# A minibinder against a methyltransferase type 11 domain-containing protein

This site on a methyltransferase type 11 domain-containing protein posed two chemical problems. Near the target's C-terminus, a bulky tryptophan and its aliphatic neighbours offered a surface to bury. Near its N-terminus, an extended, more polar stretch offered backbone groups and arginines to pair with. A 64-residue minibinder had little room to accommodate both.

Target sequence: MGRSTRNPTRLLMKRDVWALGPSSNGYPGAFPAGLIKRIKKEGWWGNKRLWMFSGSFKDRGGTTVDINAEVHPDHVADCEQLPFDDESFDFVVLDPPYSALEAQELYGLPYCNIPKVVNEAARVCAPGGRVIMLHRLIPWAGPWENSHKKRLVPEAVIGVYTIAGYTNMRALTVWRKNETLTQWGVE

Starting binder: STTLKDILVQAMKSLGIDLDPKNDEAVKKIEDAAVNKKIDGNIVTLELKRPDGSIATVTVEVAD

Predicted complex (target, then binder):
């Protein structure tokens, strides 16, 4: 007999590496060139978009949040406690500082608690929406042991590097916000 | 229909839903929501229609 009794419950997650262009928009923390185009190509783009730790990034159809008023976000707020209702967005991107040193030296800001900001992203993301993080850390470190795993399913981890001399690898982590059986007409 | 049930449980898990395979009513409702199925080797792609008419496309890898 074949292996038909094998448990198929393993994590279904895309793994890839994207070689992208260097950031060319002239502001600190700008996304690698082509990142948004690739996100759209994958079908992860949303209609009600939130950009956390946005810096000077602007999205005419979306909402930006940063704690630094000098970068003129749509909302000046701490991403550990967002000023939005539950499930207000269907696309949430986080680009937090990569380290305490980077937060202090590049932005003059305190370092954030990554689990807390991911949990806030999950809270404000609507069922079936996407939470996407660009960071050096991959929050998935094993079995789901923190509170965001109760609300998010991993969909992809993409290694991101730029084609411009020596560079650090970053990870684009993509989660889908849990749906519920009630949404499917099941009590 | 045990194989289909396993596929549906895994498909719903990719949406963050723990579908109880022993809940016959729930399984039946999700099975009825499947409006298209494409099989390519071990890969099954389902189109599941939500009550609001929107489509979730989910891909399941069937174990060897």
């Amino acid at each position: 007999m074949g292996r038909s009794t094998r448990n198929p419950t393993r994590l279904l997650m895309k793994r890839d590496v994207w070689a992208l262009g260097p950031s060319s928009n002239g502001y600190p923390g700008a996304f690698p060139a082509g990142l948004i185009k690739r996100i759209k190509k994958e079908g992860w783009w949303g209609n009600k978009r939130l950009w956390m730790f946005s810096g000077s990034f602007k999205d005419r159809g979306g909402t930006t949040v940063d704690i630094n008023a000098e970068v003129h976000p749509d909302h000046v707020a701490d991403c550990e406690q967002l000023p939005f209702d539950d499930e207000s967005f269907d696309f949430v991107v986080l680009d937090p500082p990569y380290s305490a040193l980077e937060a202090q030296e590049l932005y003059g800001l305190p370092y954030c608690n990554i689990p807390k900001v991911v949990n806030e992203a999950a809270r404000v993301c609507a069922p079936g929406g996407r939470v996407i993080m660009l960071h050096r850390l991959i929050p998935w470190a094993g079995p789901w042991e923190n509170s965001h795993k109760k609300r998010l399913v991993p969909e992809a981890v993409i290694g991101v590097y730029t084609i411009a001399g020596y560079t650090n690898m970053r990870a684009l982590t993509v989660w889908r916000k849990n749906e519920t059986l009630t949404q499917w007409g099941v009590e | 229909s045990t194989t289909l049930k396993d596929i549906l449980v895994q498909a719903m898990k990719s949406l963050g839903i723990d579908l109880d395979p022993k809940n016959d009513e729930a399984v039946k409702k999700i099975e009825d929501a499947a409006v298209n199925k494409k099989i390519d080797g071990n890969i099954v792609t389902l189109e599941l229609k939500r009550p609001d008419g929107s489509i979730a496309t989910v891909t399941v890898e069937v174990a060897d």

All structures and binding effects described here were computed, not measured in a laboratory.

Initially, binder M12, L15, I30, A33, L48, R50, P51 and A56 surrounded target W184. Binder R50 also formed a salt bridge with target E179, and binder E61 with target R10. Each variant was made from the template, meaning the best design up to that point.

## 1. K13Y+I30Y+L48F

In our computational screen, K13Y+I30Y+L48F was predicted to weaken binding greatly. No reliable complex emerged. Binder I30 and L48 had lined the pocket for target W184, so aromatic replacements may have crowded the indole, although K13Y also altered a contact with target T9.

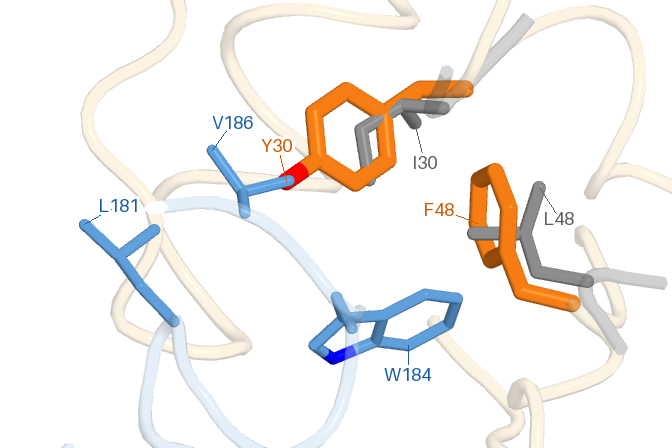
Binder I30Y+L48F near target L181, W184 and V186, with old side chains gray, new ones orange and target residues blue. The close-ups each come from a single predicted structure, whose polar contacts are dashed; some don't hold up in repeat predictions, and the text doesn't count them.

## 2. I30E+A33Q+E61P+A63T

Carrying I30E+A33Q+E61P+A63T, the binder was expected to be far weaker than the template. Its placement became uncertain. The helix 2 substitutions put polar groups where binder I30 and A33 had met target W184, while E61P removed the salt-bridge partner of target R10. Either change could have been costly.

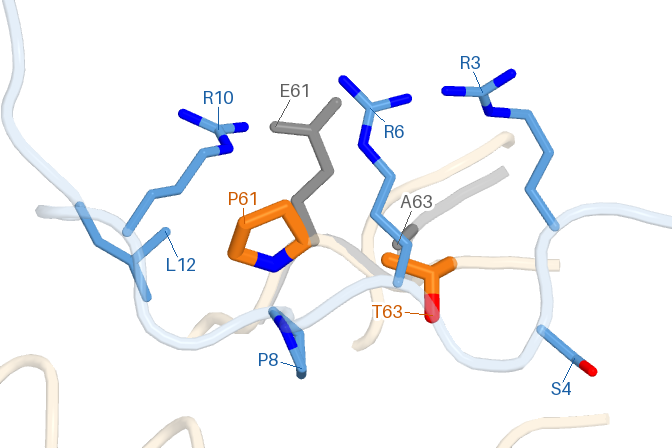
Binder E61P+A63T, laid onto the template's pose, near target R6, P8 and R10.

## 3. K13D+L48I+D64W

The takeaway for K13D+L48I+D64W was that predicted binding deteriorated sharply. Without a credible bound structure, the cause stayed unclear. K13D reversed a charge beside target T9, and L48I moved a side-chain branch, perhaps spoiling the fit against target W184.

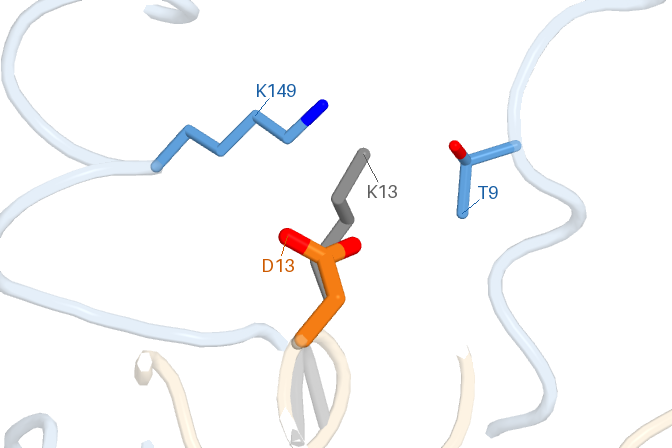
Binder K13D with target T9 and K149.

## 4. Q10L+A33M+P51R

With Q10L+A33M+P51R in place, the modelled binder underperformed the template. Binder L10 lay along target T9, R10 and L11 but could not keep glutamine's hydrogen bond to the target P8 backbone. Binder R51 made a backbone hydrogen bond with target Q183 but gave up proline's packing against W184. Binder M33 still met that tryptophan, while I30 lost it and I17 gained it, suggesting a less favorably arranged pocket.

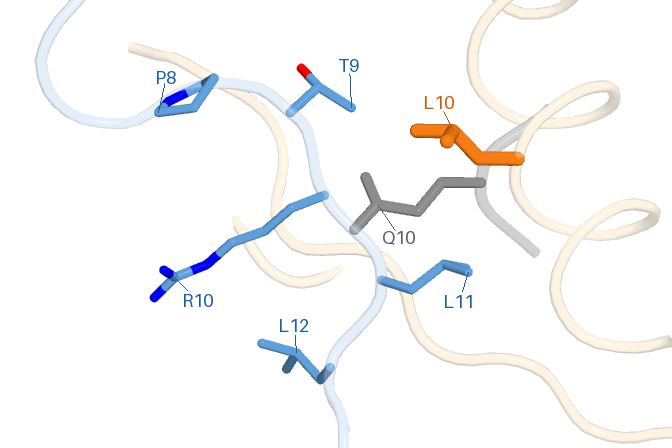
Binder Q10L beside target P8 through L12.

## 5. Q10M+I17G+D18N

For Q10M+I17G+D18N, the computed call was much worse. The binder found no convincing position. Its loop residue I17 had rested against target E179, T180 and L181, and glycine plausibly both removed that cover and loosened the loop.

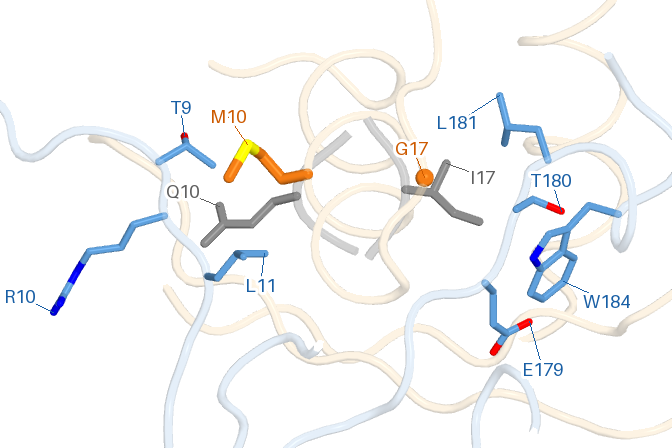
Binder Q10M+I17G with target T9 through L11 and E179 through L181.

## 6. T2V+Q10E+S14G

What T2V+Q10E+S14G did to this binder was raise its predicted affinity. In helix 1, binder Q10 had hydrogen-bonded to the target P8 backbone; E10 instead bonded to the backbone of target L11 and lay along T9, R10 and L11. A carboxylate can accept a backbone NH and suits an arginine's neighbourhood.

Binder V2 and G14 only grazed the target, though removing the serine may have allowed a closer approach. The binder's sheet also engaged further: I43 met target L12, T59 paired with that residue's backbone, and V60 met target T9. No substitution could be credited alone, and all three entered the new template.

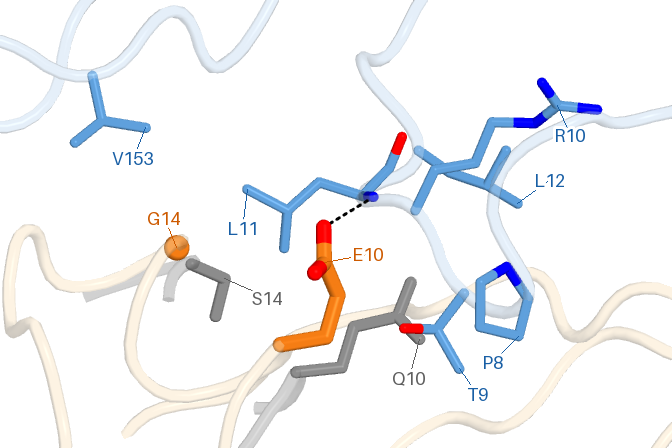
Binder Q10E+S14G with target P8 through L12 and V153.

## 7. M12I+I17N+L48V+V62L

Our screen predicted that M12I+I17N+L48V+V62L would weaken binding severely. No dependable arrangement was found. Branched, shorter-reaching residues at binder positions 12 and 48 may have left gaps around target W184, while I17N put an amide where a hydrocarbon had met target L181.

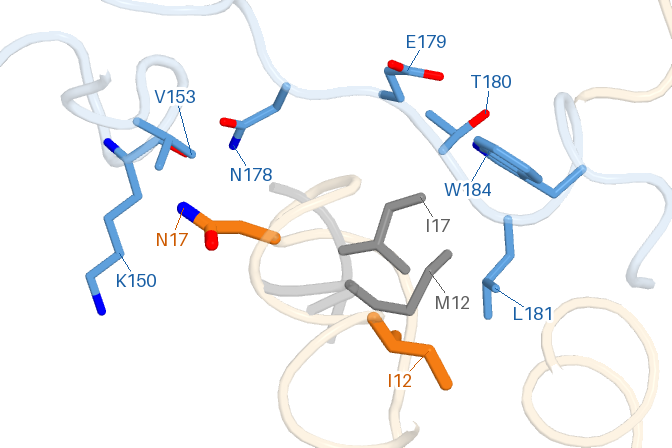
Binder I17N+M12I, superimposed on the template's pose, near target E179, L181 and W184.

## 8. E10N+G14Y+L19V+E61V

Carrying E10N+G14Y+L19V+E61V, the design was computed to be a much weaker binder than the template. Binder Y14 hydrogen-bonded to target T9 and lay against R10 and L11, but binder N10 lost the glutamate's hold on that stretch. Binder V61 kept its backbone bond to target R10 while forfeiting the salt bridge. Binder V19 no longer reached target L181, and binder I30 and A33 withdrew from target W184. The tyrosine's new contacts apparently could not repay these losses.

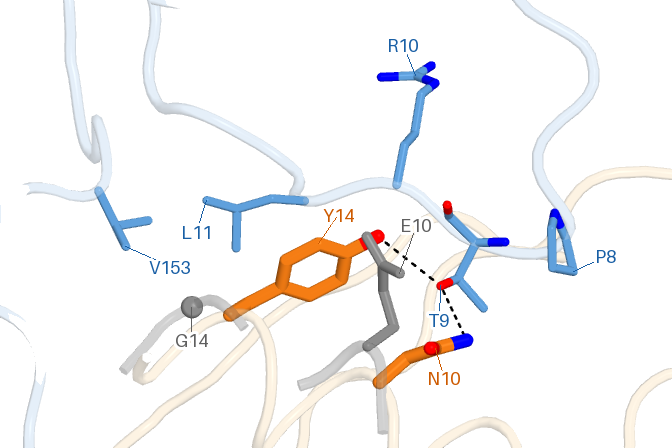
Binder G14Y+E10N with target P8 through L11 and V153.

## 9. G14D+D18P+A26G

For G14D+D18P+A26G, the upshot was a steep decline in modelled binding. The complex was too uncertain to interpret. G14D introduced charge near the nonpolar target residues L11 and V153, D18P constrained a loop, and A26G removed a methyl that had met target V186. Any could have contributed.

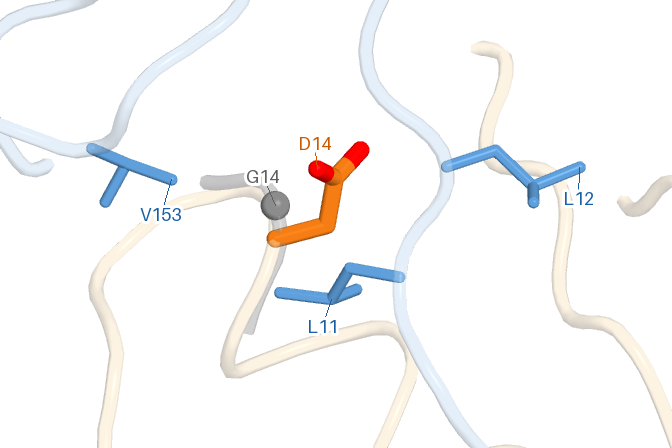
Binder G14D near target L11, L12 and V153.

## 10. L15R+L19F+L48Y+R50Q

With L15R+L19F+L48Y+R50Q in place, the binder was predicted to fall far short of the template. It had no well-defined docking. Binder L15 had lain against target R176 and W184, so arginine there risked both repulsion and a buried charge. R50Q also removed the positive partner of target E179.

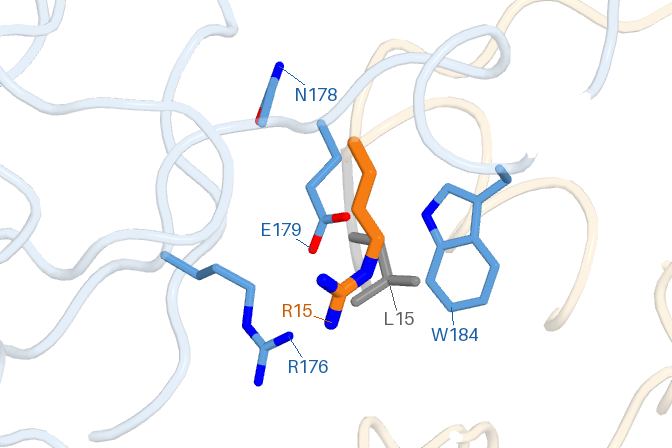
Binder L15R, placed in the template's pose, with target R176, E179 and W184.

## 11. D18S+R50W+V60A

The predicted verdict on D18S+R50W+V60A was far worse. The binding mode was unresolved. Binder R50 had sat near the like-charged target R176, but it also paired with E179 and flanked W184. Tryptophan could not preserve that salt bridge and may have been too bulky, while V60A trimmed a side chain that had met target T9.

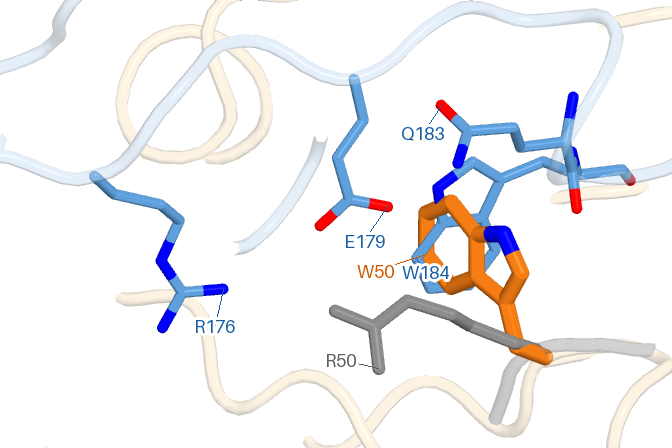
Binder R50W, overlaid on the template's pose, with target R176, E179, Q183 and W184.

## 12. L19A+L48Q+V62A

The effect of L19A+L48Q+V62A was to lower computed affinity drastically. No trustworthy complex resulted. L48Q put a polar amide in the pocket for target W184. Binder L19 and V62 had only brushed the target, so shortening them may have mattered more to the binder's own packing.

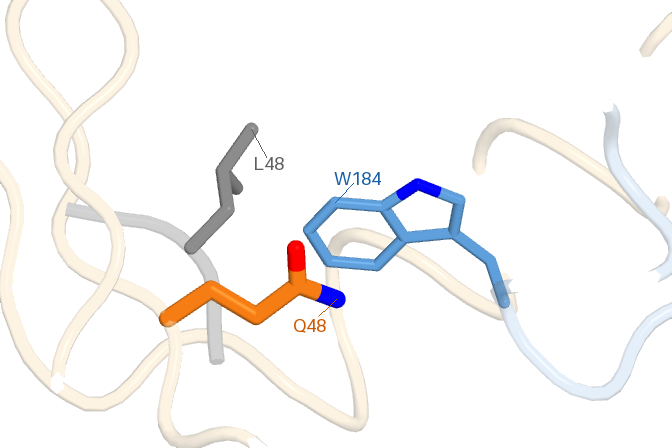
Binder L48Q, laid onto the template's pose, beside target W184.

## 13. G14A+G16R+K49Q+A63E

In the screen, G14A+G16R+K49Q+A63E was predicted to leave binding about unchanged. Where glycine had made only glancing contact, binder R16 hydrogen-bonded to the backbones of target K149 and L152 and leaned on K150, V153 and N178. The binder shifted, and its T57 paired with target L12. However, binder E10 let go of target R10 and L11, and binder E63 lost alanine's contacts with target P8. Gains and losses seemingly cancelled, and the template was kept.

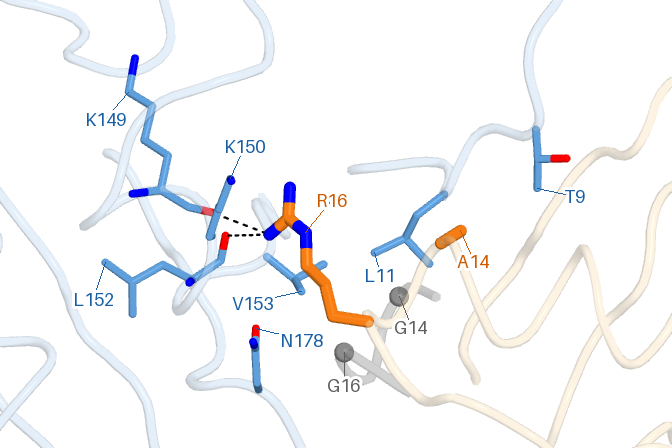
Binder G16R+G14A with target L11, K149, K150, L152, V153 and N178.

## 14. E25A+D52N+A56Y+A63L

With E25A+D52N+A56Y+A63L in place, the design was expected to outbind the template. Binder L63 kept the backbone bond to target P8 and extended its packing to R10, whose aliphatic stem suits a leucine. Binder Y56 offered target W184 an aromatic ring in place of a methyl. Elsewhere, binder E10 gained a hydrogen bond to target T9, and binder K29 lost its bond to the target G185 backbone.

E25A and D52N removed negative charges at positions without steady target contact, so indirect contributions remained possible. All four substitutions were carried into the template.

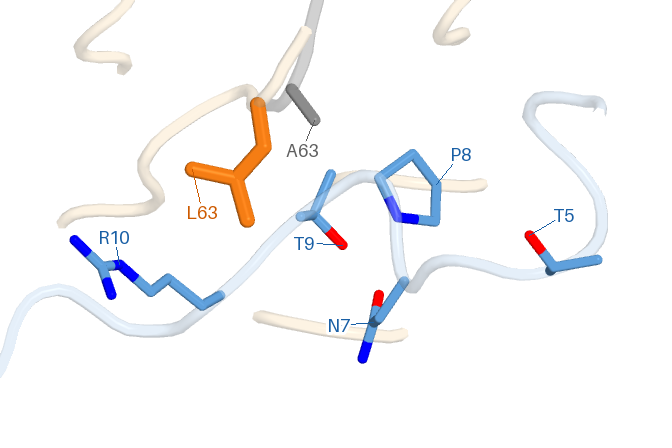
Binder A63L beside target N7, P8, T9 and R10.

## 15. A11W+K49V+Y56W

For A11W+K49V+Y56W, the modelled call was much worse. The binder could not be placed reliably. Its small A11 had just reached target L11, and its Y56 already lay against target W184, so tryptophan may have overfilled either space.

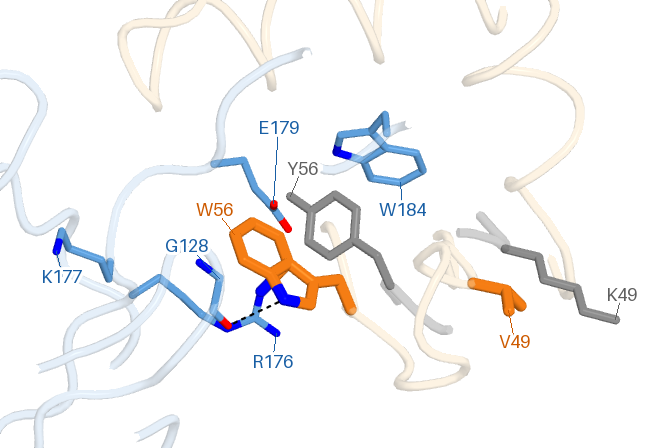
Binder Y56W+K49V with target R176, E179 and W184.

## 16. M12F+G16A+L19A+R50K

What M12F+G16A+L19A+R50K did was lower predicted affinity greatly. Binder K50 retained the salt bridge to target E179, and both K50 and F12 touched target W184. Yet binder L15 lost that tryptophan and its backbone bond to target E179, while binder A19 no longer reached target L181. New contacts from binder V2 and D6 around target P8 did not compensate. Phenylalanine's bulk or the loss of a flexible glycine may have displaced the end of helix 1.

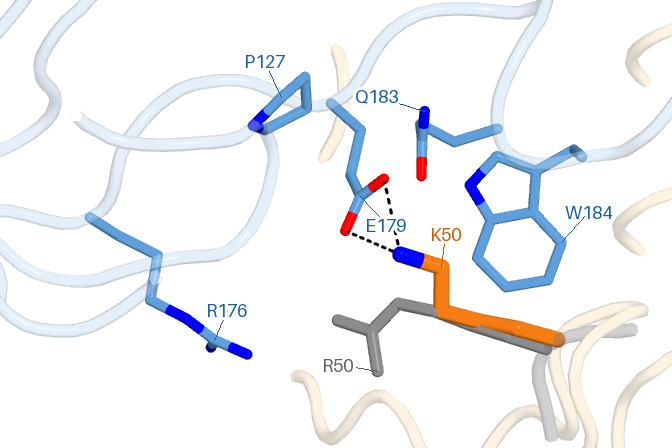
Binder R50K with target R176, E179, Q183 and W184.

## The resulting design

Variant 14 was the best overall, carrying T2V+Q10E+S14G+E25A+D52N+A56Y+A63L. It had a confidently modelled interface and was predicted to bind far better than the starting design.

Final binder: SVTLKDILVEAMKGLGIDLDPKNDAAVKKIEDAAVNKKIDGNIVTLELKRPNGSIYTVTVEVLD

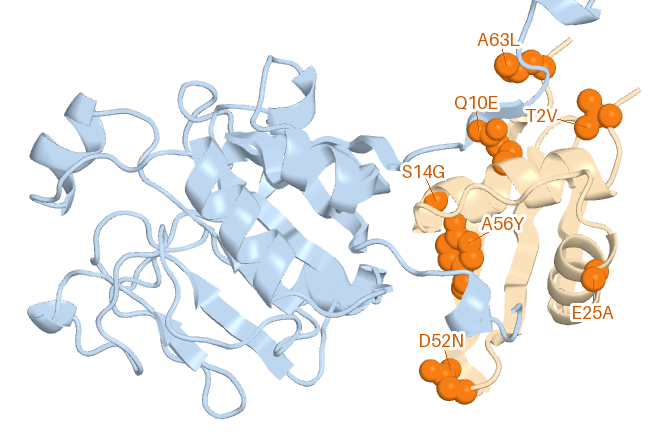
The whole final complex, with the target pale blue, the binder pale orange and side chains that differ from the start as orange spheres.

## What the predictions favored

At the target's C-terminal end, the predictions favored a fitted, largely hydrophobic pocket for W184, built from binder M12, L15, I30, A33, L48, P51 and Y56. Aliphatic binder residues I17 and L19 covered target L181, and a positive side chain at binder position 50 paired with target E179.

Along the target's N-terminal stretch, they favored backbone pairing through binder T59, E61 and L63, with glutamates at binder positions 10 and 61 and leucine at 63 around target R10. A small residue suited binder position 14.

The changes to avoid were inferred from combined substitutions: adding polarity inside the pocket, shortening binder I17 or L19, removing either salt bridge, and placing bulk or charge at binder position 14. Every variant that replaced binder L48 was predicted to be far worse, even with isoleucine, so the predictions favored keeping that leucine against the target's tryptophan.